Target, a PadR-family transcriptional regulator from Bacillota: MKSNPLTESTFYILLALASEPLHGYGIIKKVELLSENTIILAAGTLYGALENLKKSHLVDQMLIQDNSRRKVYQITDTGLEVLSHDYLRMKKLCLIAESILKKGEK
Starting binder, a nanobody numbered sequentially along its chain, and the first parent sequence: QVQLVESGGGLVQAGGSLRLSCAASGRTSSLRAMGWFRQAPGKEREIVGAISGNGDTTYYADSVRGRVTISRDYAQNTVYLQMNSLKPEDTAVYYCAAGLGLLVNTIVNPNYVRYWGQGTQVTVSS

In silico complex, binder last:
């Protein structure tokens, strides 16, 4: 699996969908919650990102009937792998940086 | 590409105990919410219990609450269902399941189950 970093918004979109399948508005609200309101996605931006994620096979759509004809999105197996890999990459970077950035602290 | 293999089913006397195992394989299997369903003859498949991908959250159906415990072993990538105080109405085929995502809400609804095992028979004699 290629280990390119995710953009911050892509990371949060995948993290939201790893917690549950969501329609578009649900993704916006979940990303706001997870990011403590630092990432606020406009609908057009979200749906553009979702189309790119579908093309990359990181998300797909589910046929679930609720009270509307809204598209419901889910994370794929590849999407979970990419999300997990990026999490581990960031965890490693934090550990490496700690030895330098905390220099001189007691 | 997740595969689930159940074991531990069999015949047991009422009041007895049984431990079901589900060996999972595939890269994302250790990340996913996992659970157990059962289906008795002539009945719909029903959730028995579920556990989140990280193991912090569990769910149990009311019909089994207090009598079952679900757990995970990440080193062996195996999910267990410990069933105690078994009753004849617990007789069913038990299925291991892996959800779409990481939280128990992605498995409690069977429509969100991504992978099913083949099932293992549990028979509780009176």
């Amino acid at each position: 699996m290629k280990s390119n970093p995710l953009t911050e918004s892509t990371f949060y979109i995948l993290l939201a969908l790893a917690s549950e399948p969501l329609h578009g508005y649900g993704i916006i609200k979940k990303v706001e919650l997870l990011s403590e309101n630092t990432i606020i996605l406009a609908a057009g931006t979200l749906y553009g990102a979702l189309e790119n994620l579908k093309k990359s096979h990181l998300v797909d759509q589910m046929l679930i009937q609720d009270n509307s004809r809204r598209k419901v999105y889910q994370i794929t197996d590849t999407g979970l792998e990419v999300l997990s890999h990026d999490y581990l990459r960031m965890k490693k970077l934090c550990l490496i940086a700690e030895s330098i950035l905390k220099k001189g602290e007691k | 590409q997740v595969q689930l293999v159940e074991s531990g089913g069999g015949l047991v006397q009422a009041g007895g105990s049984l431990r079901l195992s589900c060996a999972a394989s595939g890269r994302t299997s250790s990340l996913r919410a996992m659970g157990w369903f059962r289906q008795a003859p002539g009945k719909e498949r029903e959730i028995v219990g579920a556990i989140s991908g990280n193991g912090d959250t569990t769910y149990y159906a009311d019909s089994v609450r207090g009598r079952v415990t679900i757990s995970r072993d990440y080193a062996q990538n195996t999910v267990y269902l410990q069933m105690n105080s078994l009753k004849p109405e617990d007789t069913a085929v038990y299925y291991c399941a892996a959800g779409l995502g990481l939280l128990v809400n992605t498995i409690v609804n069977p429509n969100y189950v991504r992978y099913w095992g083949q099932g293992t028979q549990v028979t509780v004699s009176s």

Every structure and every binding effect described here is computed, not measured.

## Leu102→Ala

Leu102 sits in the binder's CDR3. Its backbone hydrogen-bonds with the backbone of the target's Ala18, and its side chain packs against Ala18 and Leu80. Leu102→Ala in the binder: likely a far better binder than the parent sequence. Ala102 keeps the backbone bond to Ala18 and adds one to the target's Ser19. Next door, the binder's Leu103 gains its own backbone bond to Ser19 and packs on Glu20. A smaller side chain probably lets the loop sit closer to the target here. This variant becomes the parent sequence.

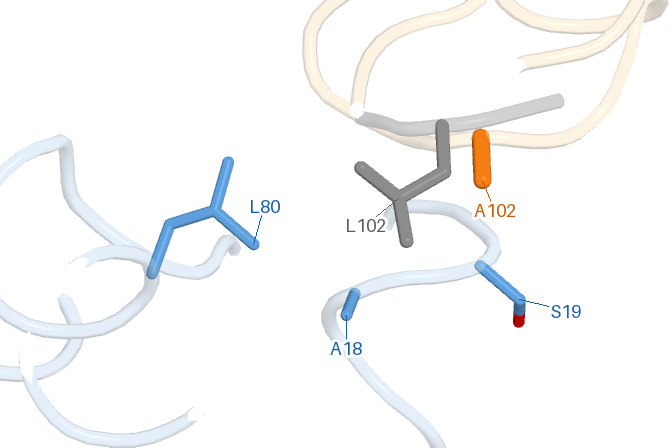
Leu102→Ala in the binder, with the old side chain in gray, the new one in orange, and the target's Ala18, Ser19 and Leu80 in blue. These views use one predicted model apiece and draw its polar contacts as dashes; the text counts only contacts that most of the models share.

## Arg27→Asp + Leu31→Lys

Both positions are in CDR1. In the parent sequence, Arg27 only grazes the target's Glu81, while Leu31 packs on Leu80. When introduced into this binder, Arg27→Asp + Leu31→Lys is predicted to impair binding to the target severely. The model finds no reliable placement for the variant, so there are no new contacts to read. Asp27 would bring negative charge near Glu81, and Lys31 would bring charge to greasy Leu80; either may hurt, and the pair cannot be separated. The parent sequence stays.

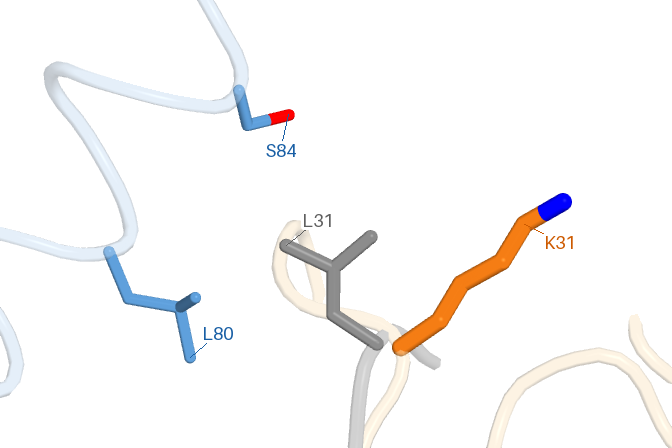
Leu31→Lys, with the variant laid onto the parent's pose, near the target's Leu80 and Ser84.

## Leu31→Tyr + Gly101→Thr

Leu31 again starts out packed on the target's Leu80. Gly101, in CDR3, lies lightly against Ala18 and Ser19. The Leu31→Tyr + Gly101→Thr variant looks, by prediction, like a much worse binder than the parent sequence, which is kept. Once more no dependable pose emerges. Both swaps add bulk, which may be hard to fit at either place, but the result does not say which matters more.

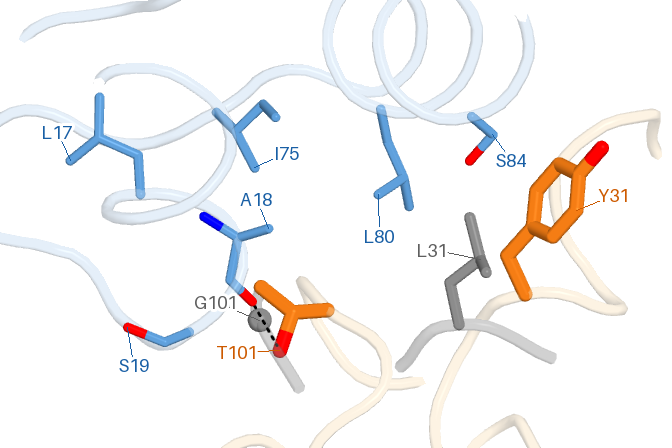
Leu31→Tyr and Gly101→Thr, with the target's Leu17, Ala18, Ser19, Ile75, Leu80 and Ser84.

## Leu31→Ile

This single swap tests the Leu31 contact with the target's Leu80 using a side chain of equal size and similar greasiness. In the Leu31→Ile variant, the binder's hold on the target is predicted to be far weaker, so the parent sequence stands. Ile31 keeps no steady contact. The binder's Thr28 comes away from Leu80 and Glu81, and the salt bridge to Asp77 passes from the binder's Arg32 to its Arg27. Since size and polarity barely change, the branched shape of isoleucine is the likely culprit.

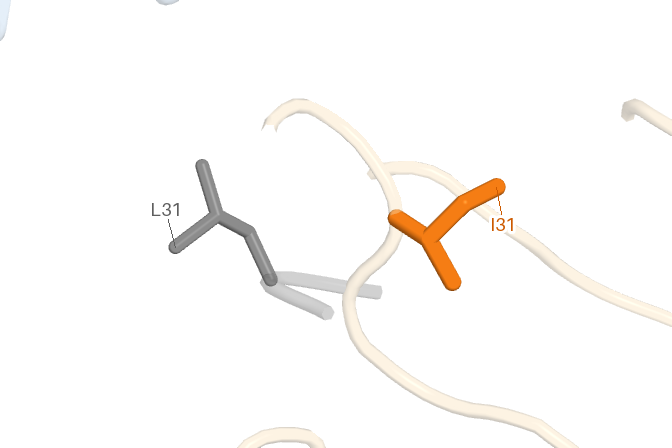
Leu31→Ile, with the old binder laid onto the new pose; no target residue lies close enough to be drawn.

## Leu31→Val

Valine is also branched, and shorter than the Leu31 that packs on the target's Leu80. As a result of Leu31→Val, much of the affinity toward the target is predicted to be lost, and the parent sequence remains. Val31 has no lasting contact. Thr28 again leaves Leu80 and Glu81, Arg32 loses its salt bridge to Asp77, and the binder's Leu100 shifts onto the target's Ile75, Thr76 and Asp77. Greasiness alone does not seem to be enough at position 31; shape probably counts too.

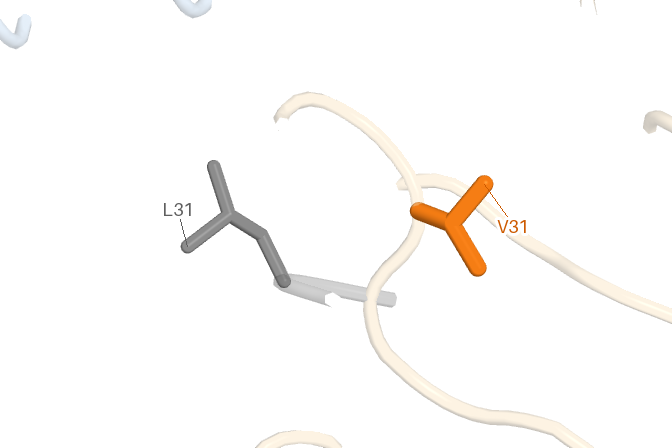
Leu31→Val, with the old binder laid onto the new pose; no target residue lies close enough to be drawn.

## Leu31→Met + Asn105→Ser

Leu31 packs on the target's Leu80. Asn105, in CDR3, hydrogen-bonds to Glu20 and packs against it. Leu31→Met + Asn105→Ser in the binder: likely a better binder than the parent sequence. Met31 reaches both Leu80 and Ser84, and Ser105 keeps the hydrogen bond to Glu20 without the packing. Thr28 loses Glu81, and Tyr112 loses Ile64. The longer, unbranched methionine may account for the wider contact, though the two swaps are not tested apart. Both carry forward in the new parent sequence.

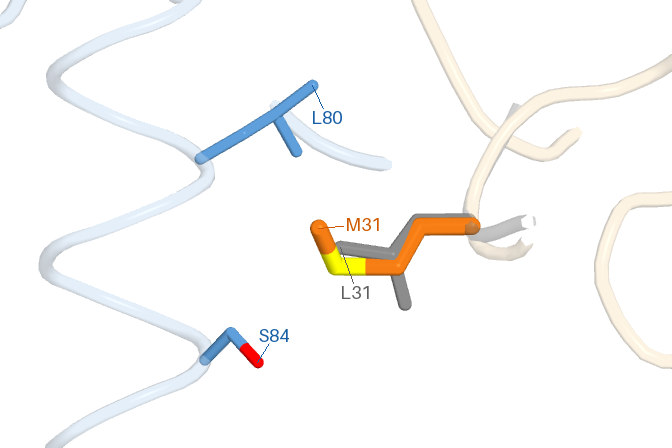
Leu31→Met in the binder, beside the target's Leu80 and Ser84.

## Met31→Leu + Arg32→Asn

Met31 packs on the target's Leu80 and Ser84, and its neighbor Arg32 forms a salt bridge with Asp77. When introduced into this binder, Met31→Leu + Arg32→Asn is expected to impair binding to the target badly, and the parent sequence is retained. Leu31 touches only Leu80, Asn32 merely brushes it, and Ser105 loses its bond to Glu20. Neutral asparagine cannot replace arginine's salt bridge, which is a likely part of the loss.

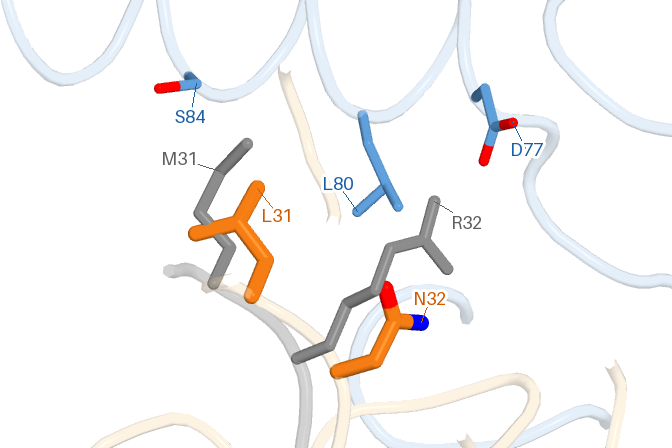
Met31→Leu and Arg32→Asn, with the target's Asp77, Leu80 and Ser84.

## Leu100→Phe + Ser105→Gly

Two CDR3 positions change: Leu100, which packs on the target's Pro21 and Gln74, and Ser105, which hydrogen-bonds to Glu20. The Leu100→Phe + Ser105→Gly variant looks, in the model, like a much worse binder than the parent sequence, so neither swap is kept. Phe100 covers the same two residues, but Gly105 has no side chain with which to hold Glu20. The binder's Arg114 also loses its salt bridge to Asp77. The added bulk of phenylalanine may contribute, but the pair leaves this open.

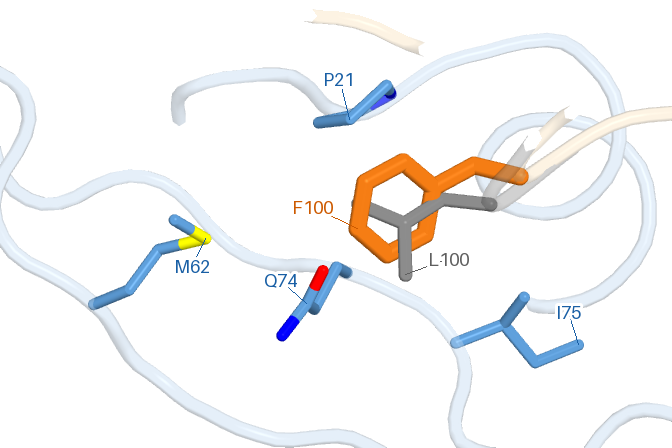
Leu100→Phe, near the target's Pro21, Met62, Gln74 and Ile75.

## Arg32→Tyr + Leu103→Asp

Arg32 holds the target's Asp77 by a salt bridge. Leu103 bonds through its backbone to Ser19 and packs on Ser19 and Glu20. In the Arg32→Tyr + Leu103→Asp variant, the binder's hold on the target is predicted to be far weaker, and the parent sequence is unchanged. Tyr32 still hydrogen-bonds to Asp77 and packs on Leu80, and Asp103 keeps the backbone bond. However, Asp103 now sits near Glu20, and repulsion between these two negative charges is a plausible cost.

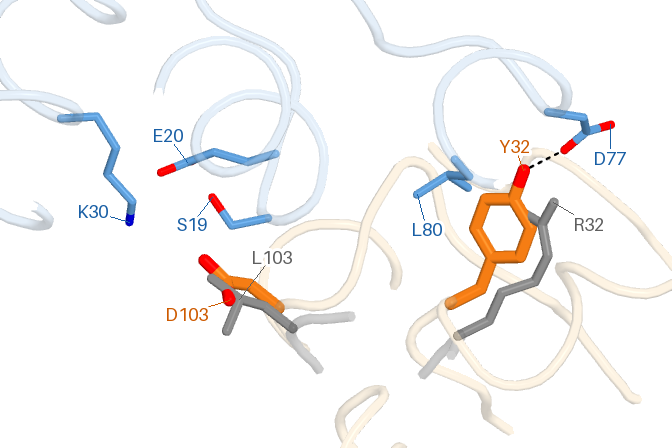
Arg32→Tyr and Leu103→Asp, with the target's Ser19, Glu20, Lys30, Asp77 and Leu80.

## Leu100→Trp

Leu100 packs on the target's Pro21 and Gln74, and here it changes alone. As a result of Leu100→Trp, affinity toward the target is predicted to be lost, though less drastically than in the preceding variant. The parent sequence stays. Trp100 keeps both contacts and adds Met62, so the contacts do not explain the loss. Fitting so large a side chain may carry a cost that they do not show.

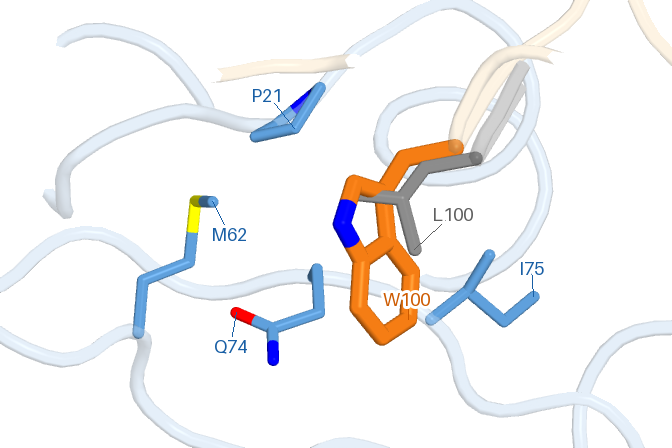
Leu100→Trp, near the target's Pro21, Met62, Gln74 and Ile75.

## Tyr112→Arg

Tyr112, late in CDR3, packs on the target's Pro21 and Met62. Tyr112→Arg in the binder: likely a far poorer binder than the parent sequence, which is kept. Arg112 finds no steady contact, while Leu100 loses Gln74 and Ser105 loses Glu20. A charged side chain is probably a poor replacement for an aromatic one against these mostly greasy neighbors.

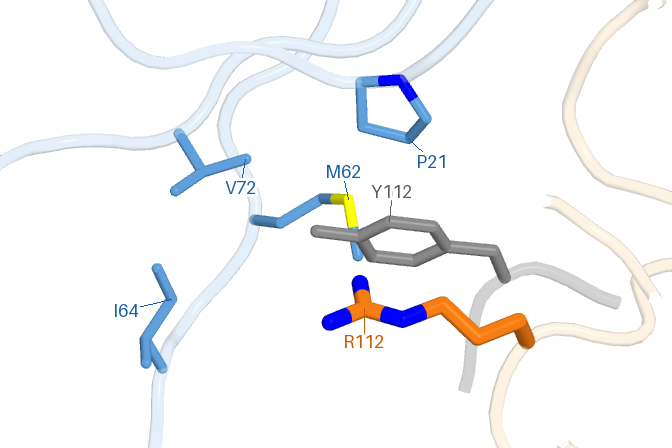
Tyr112→Arg, near the target's Pro21, Met62, Ile64 and Val72.

## Tyr115→Asn

Tyr115, at the end of CDR3, hydrogen-bonds to the target's Asp77. When introduced into this binder, Tyr115→Asn is predicted to impair binding to the target, and it is not carried forward. Asn115 makes no steady contact. Thr28 picks up a hydrogen bond to Asp77, but Leu100 leaves Gln74 and Ser105 leaves Glu20. Asparagine is polar too, but it is shorter and may simply not reach.

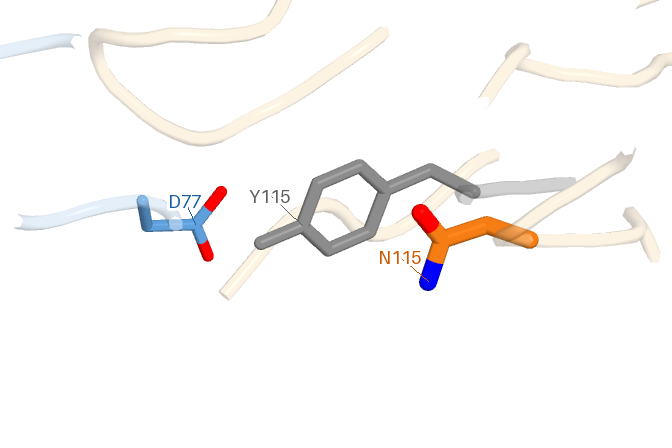
Tyr115→Asn, beside the target's Asp77.

## Tyr112→Lys

The parent's Tyr112, packed on the target's Pro21 and Met62, now gives way to the other long, positively charged side chain. The Tyr112→Lys variant looks, by prediction, like a worse binder than the parent sequence, which stays in place. Lys112 only skims Glu20 and Pro21, and Arg114 loses its salt bridge to Asp77. As with arginine, losing the aromatic packing is the likely problem.

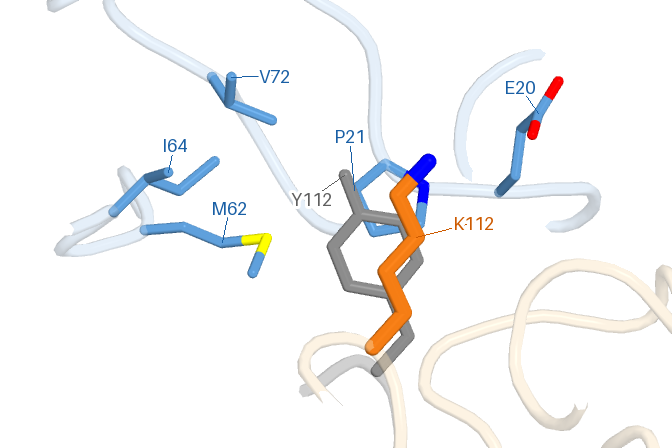
Tyr112→Lys, with the target's Glu20, Pro21, Met62, Ile64 and Val72.

## Leu103→Ile + Tyr112→Lys

Leu103 bonds through its backbone to the target's Ser19 and packs on Ser19 and Glu20; Tyr112 packs on Pro21 and Met62. In the Leu103→Ile + Tyr112→Lys variant, the binder's hold on the target is predicted to be far weaker, so the parent sequence remains. Ile103 keeps every contact of the leucine, while Lys112 holds nothing steadily. The drop is larger than for Tyr112→Lys alone, which hints that Ile103 adds a cost, though its own contacts show no reason.

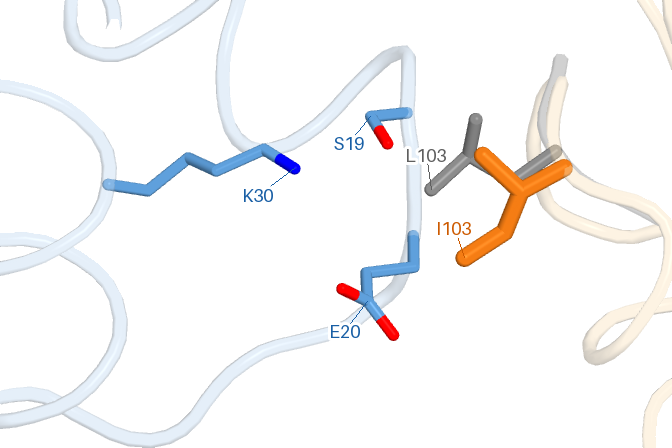
Leu103→Ile, near the target's Ser19, Glu20 and Lys30.

## Thr28→Ala + Leu100→Gly

Thr28, in CDR1, packs on the target's Leu80, and Leu100 packs on Pro21 and Gln74. As a result of Thr28→Ala + Leu100→Gly, affinity toward the target is predicted to be gained. Ala28 packs on Asp77 and Leu80, while Gly100 just grazes its surroundings. Arg32 now also packs on Leu80, Tyr112 reaches Ile64, and Arg114 trades its salt bridge to Asp77 for one to Asp60. Ser105 loses Glu20. Less bulk may let neighboring side chains settle better, but the swaps' shares are unknown. Both enter the new parent sequence.

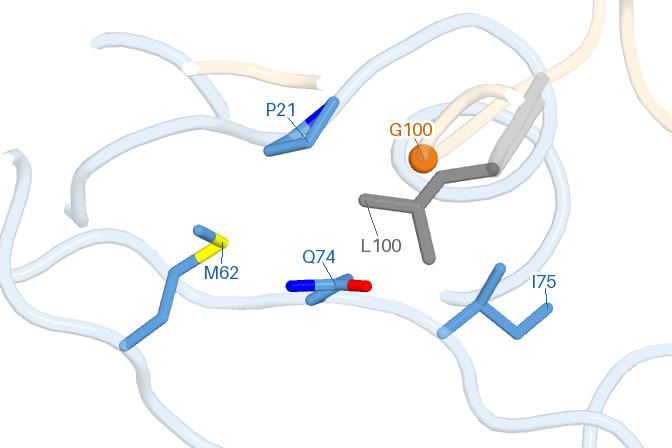
Leu100→Gly, near the target's Pro21, Met62, Gln74 and Ile75.

## Ala28→Tyr + Gly100→Leu

Ala28 packs on the target's Asp77 and Leu80; Gly100 makes only light contact. Ala28→Tyr + Gly100→Leu in the binder: likely a far poorer binder than the parent sequence, which is kept. Tyr28 moves to Glu81 and Ser84, and Leu100 packs on Pro21, Met62 and Gln74. Arg114 returns from Asp60 to Asp77. Several contacts are gained, so the count of touches does not explain the loss; the added bulk might.

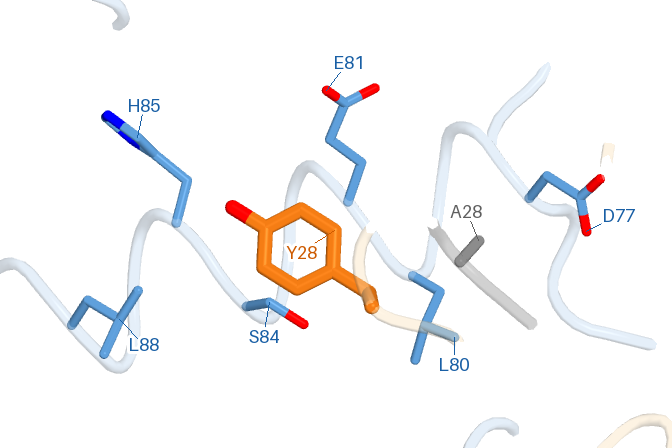
Ala28→Tyr, with the target's Asp77, Leu80, Glu81, Ser84, His85 and Leu88.

## Gly100→Met + Ala102→Trp

Gly100 lies lightly against the target, and Ala102 bonds through its backbone to Ala18 and Ser19. When introduced into this binder, Gly100→Met + Ala102→Trp is predicted to impair binding to the target severely, and the parent sequence stands. Met100 packs on Pro21, Met62 and Ile64. Trp102 keeps the backbone bonds and adds side-chain contact with Ser19, yet Arg114 loses both Asp60 and Gln74. Crowding in CDR3 is a reasonable guess, with neither swap singled out.

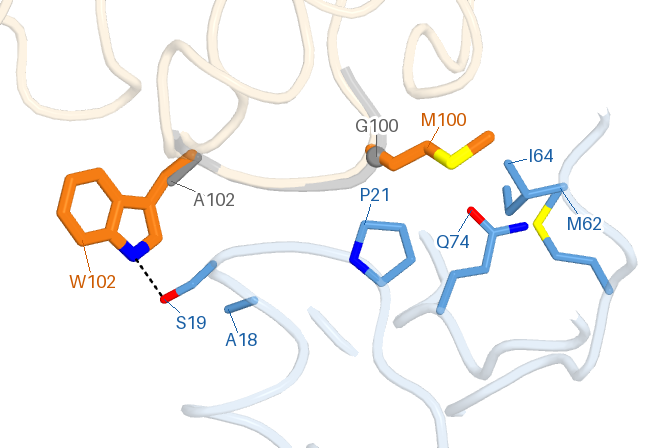
Gly100→Met and Ala102→Trp, with the target's Ala18, Ser19, Pro21, Met62, Ile64 and Gln74.

## Ala28→Tyr

Here the position 28 swap stands alone, replacing the small side chain that packs on the target's Asp77 and Leu80. The Ala28→Tyr variant looks, in the model, like a much worse binder than the parent sequence, which is retained. Tyr28 again turns to Glu81 and Ser84. Met31 loses Leu80, and Arg114 loses its salt bridge to Asp60. The large ring probably displaces its neighbors.

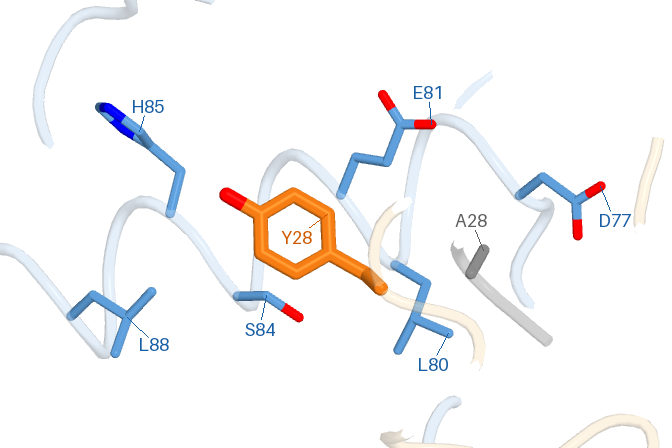
Ala28→Tyr on its own, with the target's Asp77, Leu80, Glu81, Ser84, His85 and Leu88.

## Gly101→Ser + Arg114→Tyr

Gly101 passes close to the target's Ala18, Ser19, Glu20 and Pro21. Arg114 forms a salt bridge with Asp60 and both hydrogen-bonds to and packs on Gln74. In the Gly101→Ser + Arg114→Tyr variant, the binder's hold on the target is predicted to be far weaker, and the parent sequence stays. The model gives no trustworthy pose. Tyrosine cannot supply arginine's positive charge, a likely factor, but the serine may matter as well.

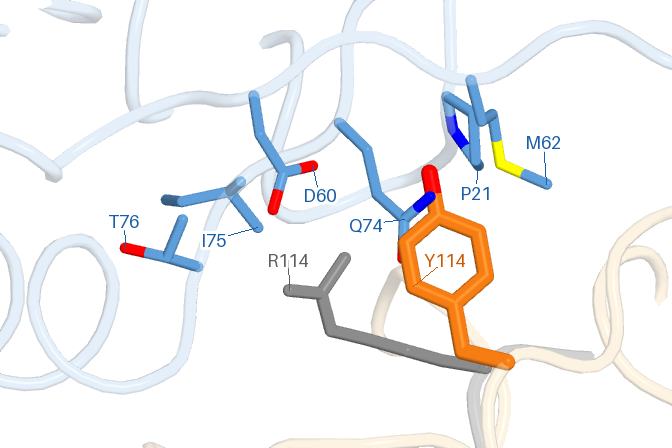
Arg114→Tyr, with the variant laid onto the parent's pose, near the target's Pro21, Asp60, Met62, Gln74, Ile75 and Thr76.

## What this target wants

The overall best is the Thr28→Ala + Leu100→Gly variant, which also carries Leu102→Ala, Leu31→Met and Asn105→Ser. It is predicted to bind far better than the starting design: QVQLVESGGGLVQAGGSLRLSCAASGRASSMRAMGWFRQAPGKEREIVGAISGNGDTTYYADSVRGRVTISRDYAQNTVYLQMNSLKPEDTAVYYCAAGGGALVSTIVNPNYVRYWGQGTQVTVSS

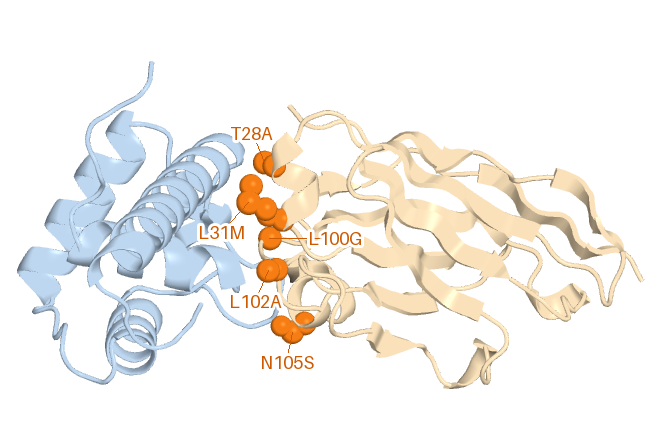
The whole final complex, with the target in pale blue, the binder in pale orange, and the side chains that differ from the start as orange spheres.

The predictions favor a long, unbranched, greasy side chain at binder position 31, against the target's Leu80 and Ser84. Methionine does best, though it arrived with Ser105; isoleucine and valine fail on their own. Position 28 beside it favors something small, since tyrosine alone is costly.

In CDR3, small side chains are favored at 102, where alanine alone brings a large predicted gain, and probably at 100, where tryptophan fares worse than leucine and glycine came in with Ala28. The backbone at 102 and 103 bonds to the target's Ala18 and Ser19. Leucine is the safest choice at 103, though its replacements were tried only in pairs.

Tyrosine is favored at 112, against greasy target residues such as Ile64, and at 115, to hold Asp77. Arginine suits 32 and 114, facing the acidic Asp77 and Asp60, though it too was replaced only in pairs. The hydrogen bond from position 105 to Glu20 seems dispensable, as the final design lacks it.

What to avoid is bulk at 28, 100 and 102, lysine or arginine at 112, and, more tentatively, negative charge near the target's Glu20 and Glu81. More contacts do not by themselves mean a better predicted binder.